# Shaping a minibinder for a DUF4258 protein

The target is a DUF4258 domain-containing protein from Methanobrevibacter, possibly a single domain of it: MIVIKYTVSDMEFILEKLRNNKHIIITDSEHFLDNTKRKYCEYDTVYNLIKNDLPVYMKISKNNKFLVFYNHPESDKYHVKVVIFIKSLDEIRLVTTFPTERRRGKFHD

The starting binder has 66 residues in three helices: MSKEERERTYKELAKKADNARKNGYKEKADAYQFMSDFYEYMDDDEEEPSEGEKKILKEMRDIAEN

The two are predicted to dock like this:
Amino acid sequence: MIVIKYTVSDMEFILEKLRNNKHIIITDSEHFLDNTKRKYCEYDTVYNLIKNDLPVYMKISKNNKFLVFYNHPESDKYHVKVVIFIKSLDEIRLVTTFPTERRRGKFHD
Amino acid sequence: MSKEERERTYKELAKKADNARKNGYKEKADAYQFMSDFYEYMDDDEEEPSEGEKKILKEMRDIAEN
Repeated sequence: MIVIKYTVSDMEFILEKLRNNKHIIITDSEHFLDNTKRKYCEYDTVYNLIKNDLPVYMKISKNNKFLVFYNHPESDKYHVKVVIFIKSLDEIRLVTTFPTERRRGKFHD
Repeated sequence: MSKEERERTYKELAKKADNARKNGYKEKADAYQFMSDFYEYMDDDEEEPSEGEKKILKEMRDIAEN
């Protein structure tokens, strides 16, 4: 069986569609929802970033899962990391999220 | 920490989360799962959490174990 292998460009395309109010199906995992109860990755903050903001960095993790990093709107100490799985070019699953500390020189902001 | 250590760590934390959830301890389970997710999706080129990240992980461990 051939497994569709998505790229970072595919993730950027999907997120650009979201920023332009195109229809993308988003499903939340239990892990994601539970983690959005924590400081620096509250649900409304994370969802607003995904819908409206440009990631500062993205990379492939595994099995069509992508690490997507956003500037936190109120913290100069943390990025918001979101793990996103691509089900298709029109459907994603939010796998988990947590804050990660900015590291000097790691990303080109 | 090595790749093998990291894998053992997040798998053990995920198992603790599953056990806590089965026993009805949702807050403990959520804290263990948070820690598990953190280690599973840590950047590969980072050997250990930063000082700020260690504080967050300690807070989760306190919830999970106290």

The target's site has a helical side, with His31, Asp34, Asn35 and Arg38, and a loop carrying Tyr40. Its strands present hydrophobic Leu67, Val83 and Phe98, several lysines and threonines, and a stretch from Pro99 to Glu101. The binder meets this surface mainly with helix 2, helix 3 and the loop between them.

All structures here, and all verdicts on whether a change helps binding, come from computation rather than measurement. Below, residues belong to the binder unless marked as the target's.

## Step 1: Glu51Asp, Glu59Asp and Asp62Lys

In helix 3, Glu51 grazes target Glu101, while Glu59 and Asp62 have no lasting partner. What follows from shortening both glutamates and making position 62 positive?

Result: The modelled interface improves, and all three changes are kept. The new residues touch the target as little as the old ones, so the contacts do not explain the gain.

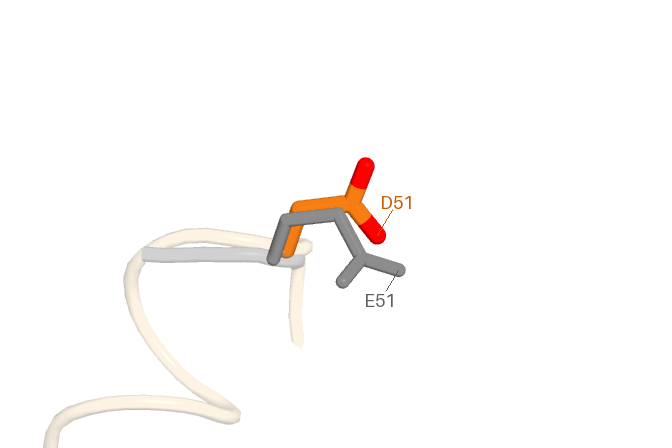
Glu51Asp, with the old side chain gray and the new one orange; target residues, blue in close-ups, are too distant to appear here. The close-ups each come from a single predicted structure, whose polar contacts are dashed; the text counts only contacts that most of the models share.

## Step 2: Asp45Phe, Glu48Trp and Ser50Arg

In the loop, Asp45 is unengaged, Glu48 has a backbone hydrogen bond with target Arg103, and Ser50 hydrogen-bonds to target Glu101. How does the loop fare with three large side chains?

Result: The modelled interface deteriorates sharply, and the changes are dropped. Phe45 settles against target strand residues including Ile60 and Leu67, but the binder shifts. Trp48 loses contact, and Arg50 lies beside target Arg103, where repulsion may add to the cost.

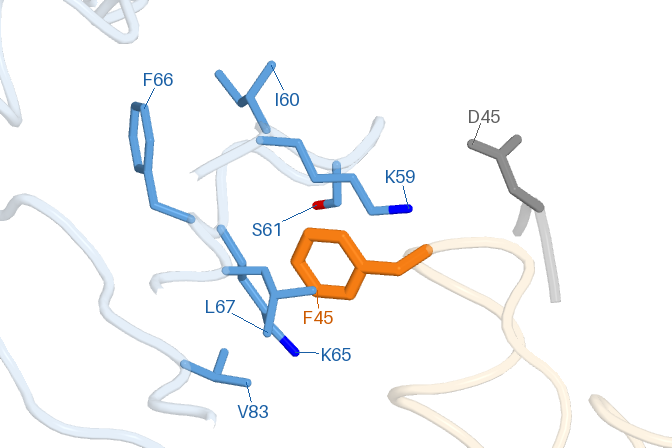
Asp45Phe, with the old binder overlaid on the new pose, near target Lys59, Ile60, Phe66 and Leu67.

## Step 3: Lys26Glu, Glu46Gly and Asp51Glu

Lys26 in helix 2 pairs with target Asp34, close to target Lys37. Loop residue Glu46 pairs with target Arg103 and Lys106, and Asp51 skims target Glu101. What happens when the first charge is reversed, the second removed and the third extended?

Result: The modelled interface holds level, and the best design so far stands. Positions 26 and 46 lose their salt bridges, perhaps offset by a new one between Asp44 and target Lys59.

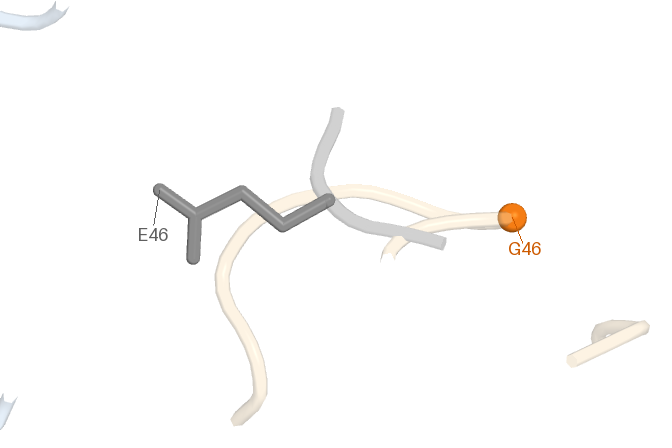
Glu46Gly, with the old binder overlaid on the new pose and no target residue near enough to draw.

## Step 4: Glu40Pro

Glu40, late in helix 2, forms a salt bridge with target Lys62. What does proline do here?

Result: The variant is far inferior by the score and is discarded. It cannot be placed reliably on the target. Proline lacks both the charge and the backbone amide hydrogen, so it probably distorts the helix as well as breaking the pair.

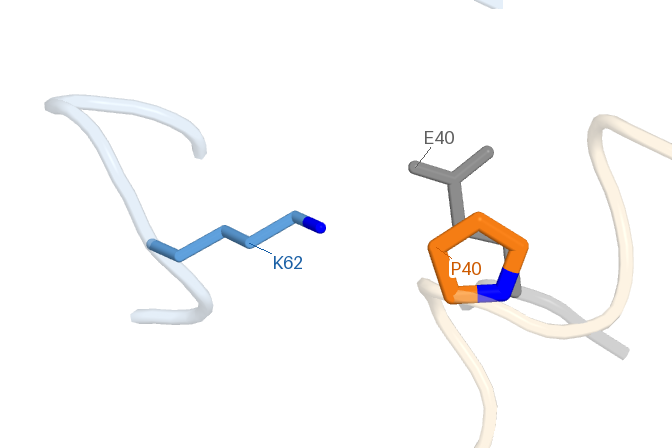
Glu40Pro beside target Lys62.

## Step 5: Glu53Lys

From helix 3, Glu53 hydrogen-bonds to the target's Thr100 and Glu101 backbone and pairs with its Arg103. How does the opposite charge fare?

Result: A large deterioration of the modelled interface rules this change out. Lys53 still rests on target Thr100, but the hydrogen bonds vanish and target Arg103 now faces a like charge. Both effects likely contribute.

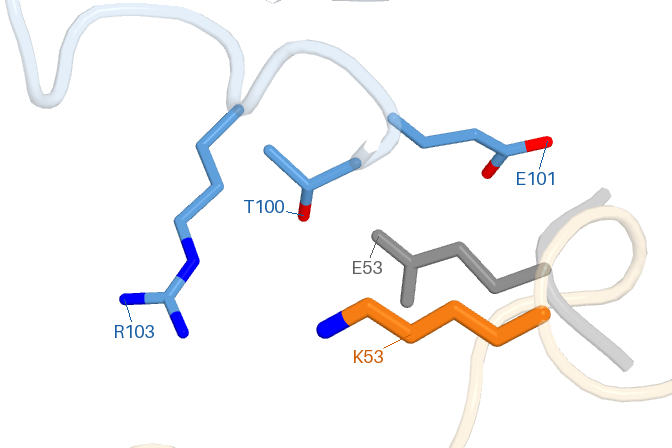
Glu53Lys with target Thr100, Glu101 and Arg103.

## Step 6: Glu27Gly, Phe34Leu and Asp51Asn

Phe34, midway along helix 2, lies against target Asn35, Arg38, Phe98 and Pro99. Glu27 only brushes target Arg38, as Asp51 does target Glu101. What comes of trading the ring for leucine and removing both charges?

Result: By the score, this design is much inferior and is set aside. Leu34 hardly reaches the target, Gly27 has no stable contact, and Asn51 stays marginal. Lost packing is a plausible cause, though glycine may also loosen helix 2.

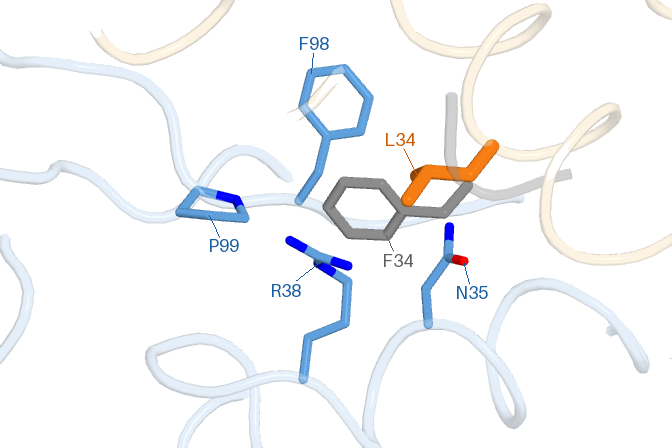
Phe34Leu among target Asn35, Arg38, Phe98 and Pro99.

## Step 7: Tyr10Trp, Phe34Glu and Pro49Ala

Phe34 spans the target's helical side and strands. Tyr10 in helix 1 lightly touches target Lys62, and Pro49 in the loop grazes target Arg103. How does an acid at 34 do, alongside tryptophan at 10 and alanine at 49?

Result: The modelled interface deteriorates greatly, so nothing is kept. Glu34 pairs with target Arg38 but gives up target Phe98 and Pro99, while Trp10 and Ala49 remain peripheral. The salt bridge may not repay the lost packing, although no change is isolated.

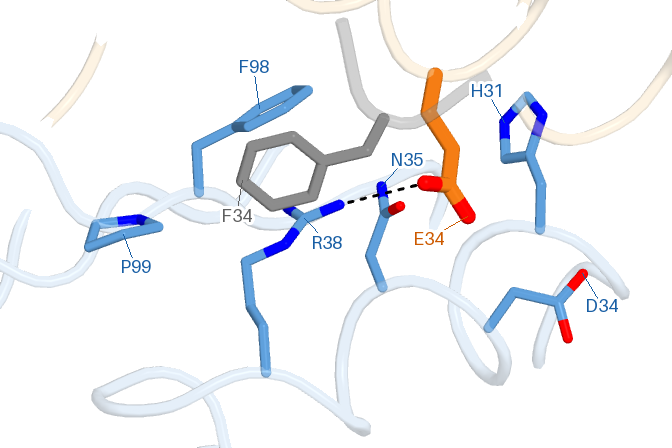
Phe34Glu with target Asn35, Arg38, Phe98 and Pro99.

## Step 8: Glu40Pro, Tyr41Glu and Glu46Lys

Tyr41 ends helix 2, nestling against target Leu67, Val83, Thr96 and Phe98 and hydrogen-bonding to target Lys65. Glu40 pairs with target Lys62, and Glu46 with target Arg103 and Lys106. What if the ring becomes an acid, with proline at 40 and lysine at 46?

Result: The design is far inferior by the score and is abandoned, with no dependable bound arrangement. Glu40Pro does this alone, so the other two changes cannot be judged.

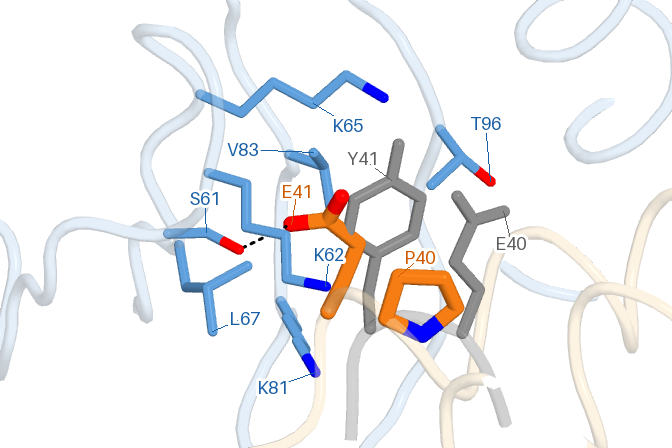
Tyr41Glu and Glu40Pro near target Lys62, Lys65, Leu67, Val83 and Thr96.

## Step 9: Tyr25Asp

Tyr25, in the loop before helix 2, makes no persistent contact with the target. Does a small acid there matter?

Result: The modelled interface is essentially unchanged, and tyrosine stays. Asp25 finds no partner either, which probably explains the tolerance.

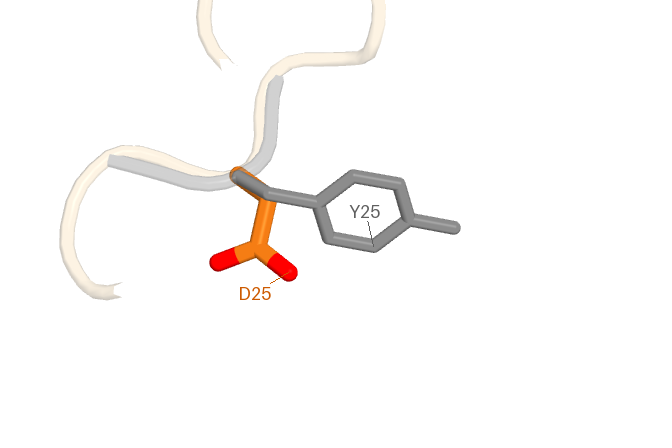
Tyr25Asp, with no target residue close enough to show.

## Step 10: Asp30Glu and Phe34Asn

Asp30 in helix 2 lies against target Asp34 and pairs with target Lys37. One turn along, Phe34 contacts target Asn35, Arg38, Phe98 and Pro99. What do a longer acid and a small amide bring?

Result: The two designs are comparable by the score, and neither change is adopted. Glu30 lacks the salt bridge, while Asn34 hydrogen-bonds to target Asp34, Thr36 and Lys37. These bonds may make up for the ring, or Asp30Glu may mask a loss.

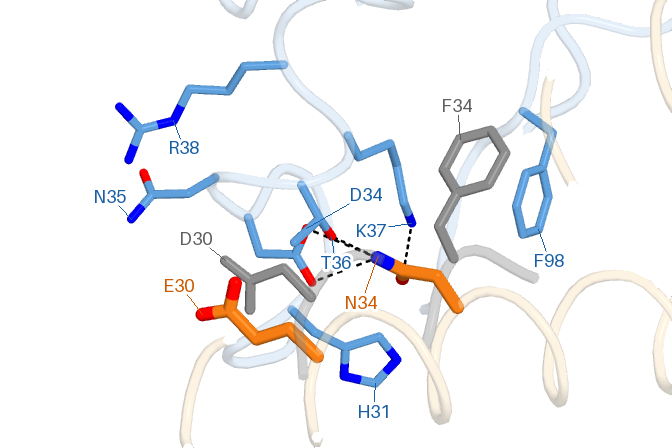
Phe34Asn and Asp30Glu with target Asp34, Thr36, Lys37 and Arg38.

## Step 11: Glu4Lys, Phe38Ile and Ser50Phe

Glu4 in helix 1 has no partner, Phe38 in helix 2 leans on target Phe98, and Ser50 hydrogen-bonds to target Glu101. How do lysine, isoleucine and phenylalanine serve in their places?

Result: The modelled interface deteriorates steeply, and the set is rejected. Lys4 stays free and Ile38 still meets target Phe98, but Phe50 leaves target Glu101 for target Arg103. Losing serine's hydrogen bond is a likely cause.

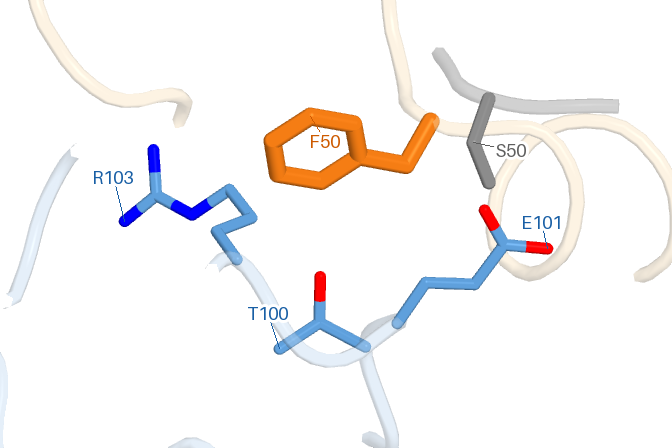
Ser50Phe near target Thr100, Glu101 and Arg103.

## Step 12: Phe38Ile and Gly52Ile

Phe38 rests on target Phe98. Gly52, early in helix 3, offers only a backbone hydrogen bond to target Glu101. What happens with isoleucine at both?

Result: This design is superior by the score and becomes the best design so far. Ile52 keeps the backbone bond and fits against target Tyr78, Pro99, Thr100 and Glu101, while Ile38 retains target Phe98. Covering surface that glycine leaves open plausibly helps, though neither change is tested alone.

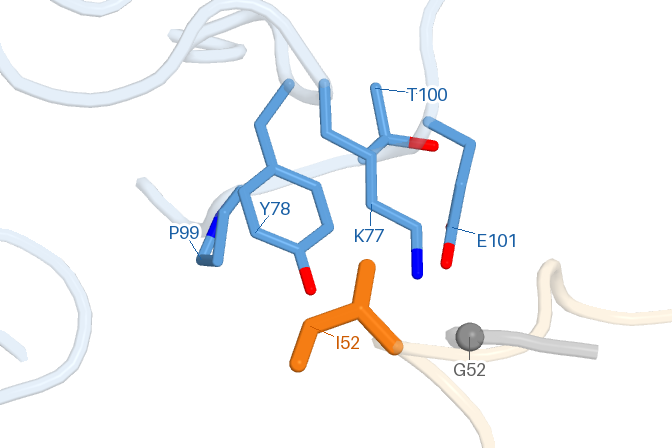
Gly52Ile with target Tyr78, Pro99, Thr100 and Glu101.

## Step 13: Asp43Asn

Loop residue Asp43 forms a salt bridge with target Lys106. What is the effect of a neutral side chain of similar shape?

Result: The modelled interface is about as good as before, and aspartate remains. Asn43 makes only glancing contacts, while Asp44 picks up target Lys59. The loop's acids may be able to cover for one another.

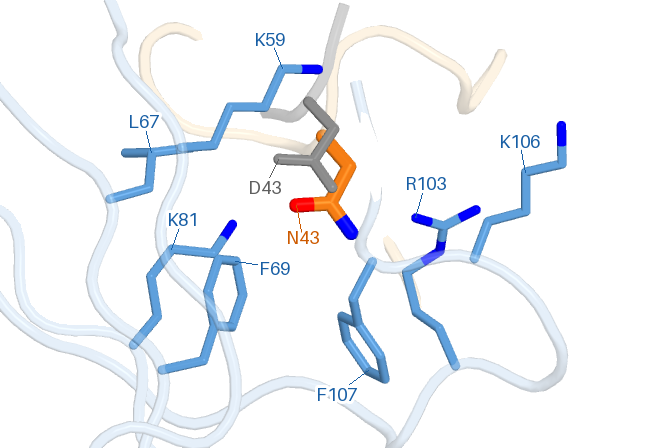
Asp43Asn amid target Lys59, Leu67, Phe69, Lys81, Arg103 and Lys106.

## Step 14: Asp30Glu

Asp30 now sits against target Asp34, a like charge, without any salt bridge. What does one more methylene group do by itself?

Result: The modelled interface improves, and the change carries forward. Glu30 remains beside target Asp34 but also pairs with target Arg38. The added reach seems to outweigh the loss of the bridge from Lys26 to target Asp34. That arginine pairing is absent in step 10, so it probably depends on the neighbors.

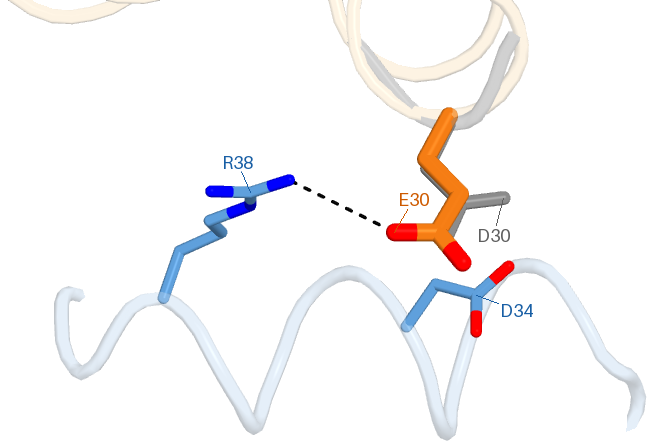
Asp30Glu with target Asp34 and Arg38.

## Step 15: Tyr10Asp, Ile38Phe and Ser50Tyr

Tyr10 now hydrogen-bonds to target Lys62, Ile38 touches target Phe98, and Ser50 bonds to target Thr100 and Glu101. What follows from an acid at 10 and rings at 38 and 50?

Result: Far inferior by the score, the variant is dropped. Asp10 loses contact, Phe38 keeps target Phe98, and Tyr50 hydrogen-bonds to target Arg103 instead. Glu27 and Glu30 also lose their bridges to target Arg38. The cause is not isolated, but bulk at 50 is again suspect.

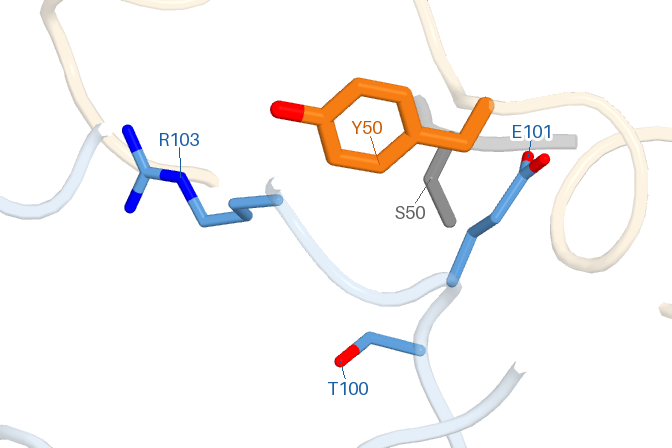
Ser50Tyr beside target Thr100, Glu101 and Arg103.

## Step 16: Met42Ile and Ile63Leu

Met42 in the loop just reaches target Lys81, and Ile63 in helix 3 skims target Arg38. Do different hydrophobic shapes matter here?

Result: The modelled interface stays roughly even, and neither change is retained. Both contacts remain faint, probably too faint for shape to count.

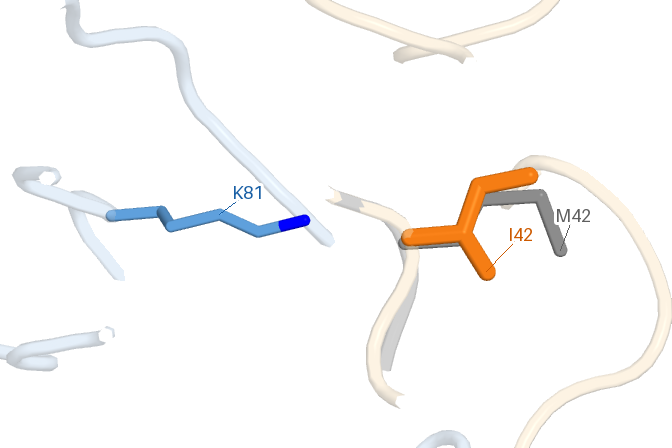
Met42Ile next to target Lys81.

## Step 17: Glu40Tyr, Tyr41Ile and Asp51Gly

Glu40 pairs with target Lys62. Tyr41 covers target Leu67 and Val83 and hydrogen-bonds with target Lys65 and Lys81, while Asp51 has a backbone bond with target Glu101. How do less polar residues fare?

Result: The modelled interface deteriorates severely, leaving the best design so far in place. Tyr40 and Ile41 still touch the target, but their salt bridge and hydrogen bonds are gone; Gly51 keeps its backbone bond. This suggests that packing alone is insufficient among these lysines.

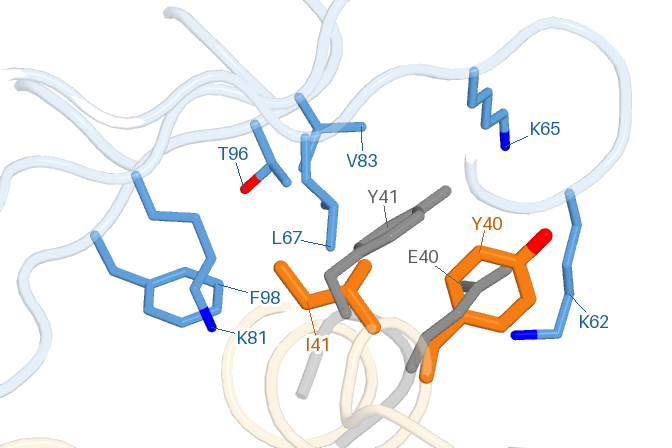
Tyr41Ile and Glu40Tyr with target Lys62, Lys65, Leu67, Lys81, Val83 and Phe98.

## Step 18: Glu4Lys

Glu4 has no regular contact with the target. What does reversing its charge do alone?

Result: The designs are about equal by the score, and glutamate stays. Lys4 is just as unengaged. Since Phe38Ile is accommodated in step 12, this points to Ser50Phe as the likely problem in step 11.

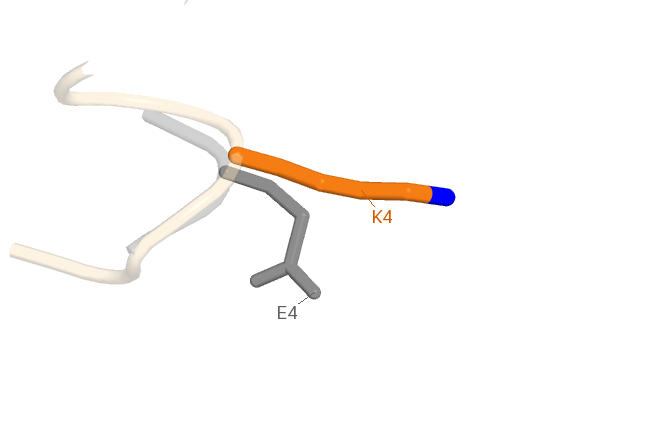
Glu4Lys, with no target residue within drawing range.

## The final design

The best design overall comes from step 14: MSKEERERTYKELAKKADNARKNGYKEKAEAYQFMSDIYEYMDDDEEEPSDIEKKILKDMRKIAEN

It carries Asp30Glu, Phe38Ile, Glu51Asp, Gly52Ile, Glu59Asp and Asp62Lys. It is far superior to the start by the score, and its interface is predicted with confidence.

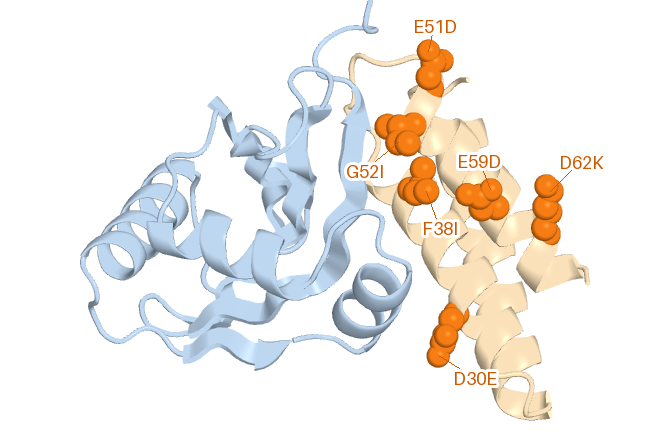
The final complex, with the target pale blue, the binder pale orange and side chains that differ from the start as orange spheres.

## What this target wants from a binder

Along helix 2, the predictions favor glutamate at 30 to reach target Arg38, glutamate at 40 for target Lys62, and a hydrophobic residue at 38 against target Phe98. Tyr41 suits the strands by combining packing with hydrogen bonds. Phe34 links the two sides of the site, although asparagine is tolerated there alongside Glu30. Gln33 and Asp37, never varied, supply hydrogen bonds around target His31.

Facing target Pro99 to Glu101, the predictions favor a small hydrogen-bonding serine at 50, an acid at 53 and, together with Ile38, isoleucine at 52. They argue against proline at 40 and lysine at 53. Less directly, since these changes come in combinations, they disfavor bulk at 50, leucine or glutamate at 34, and stripping the polar contacts from 40 and 41. The changes tried at 4, 25, 42, 43 and 63 make little difference to predicted binding.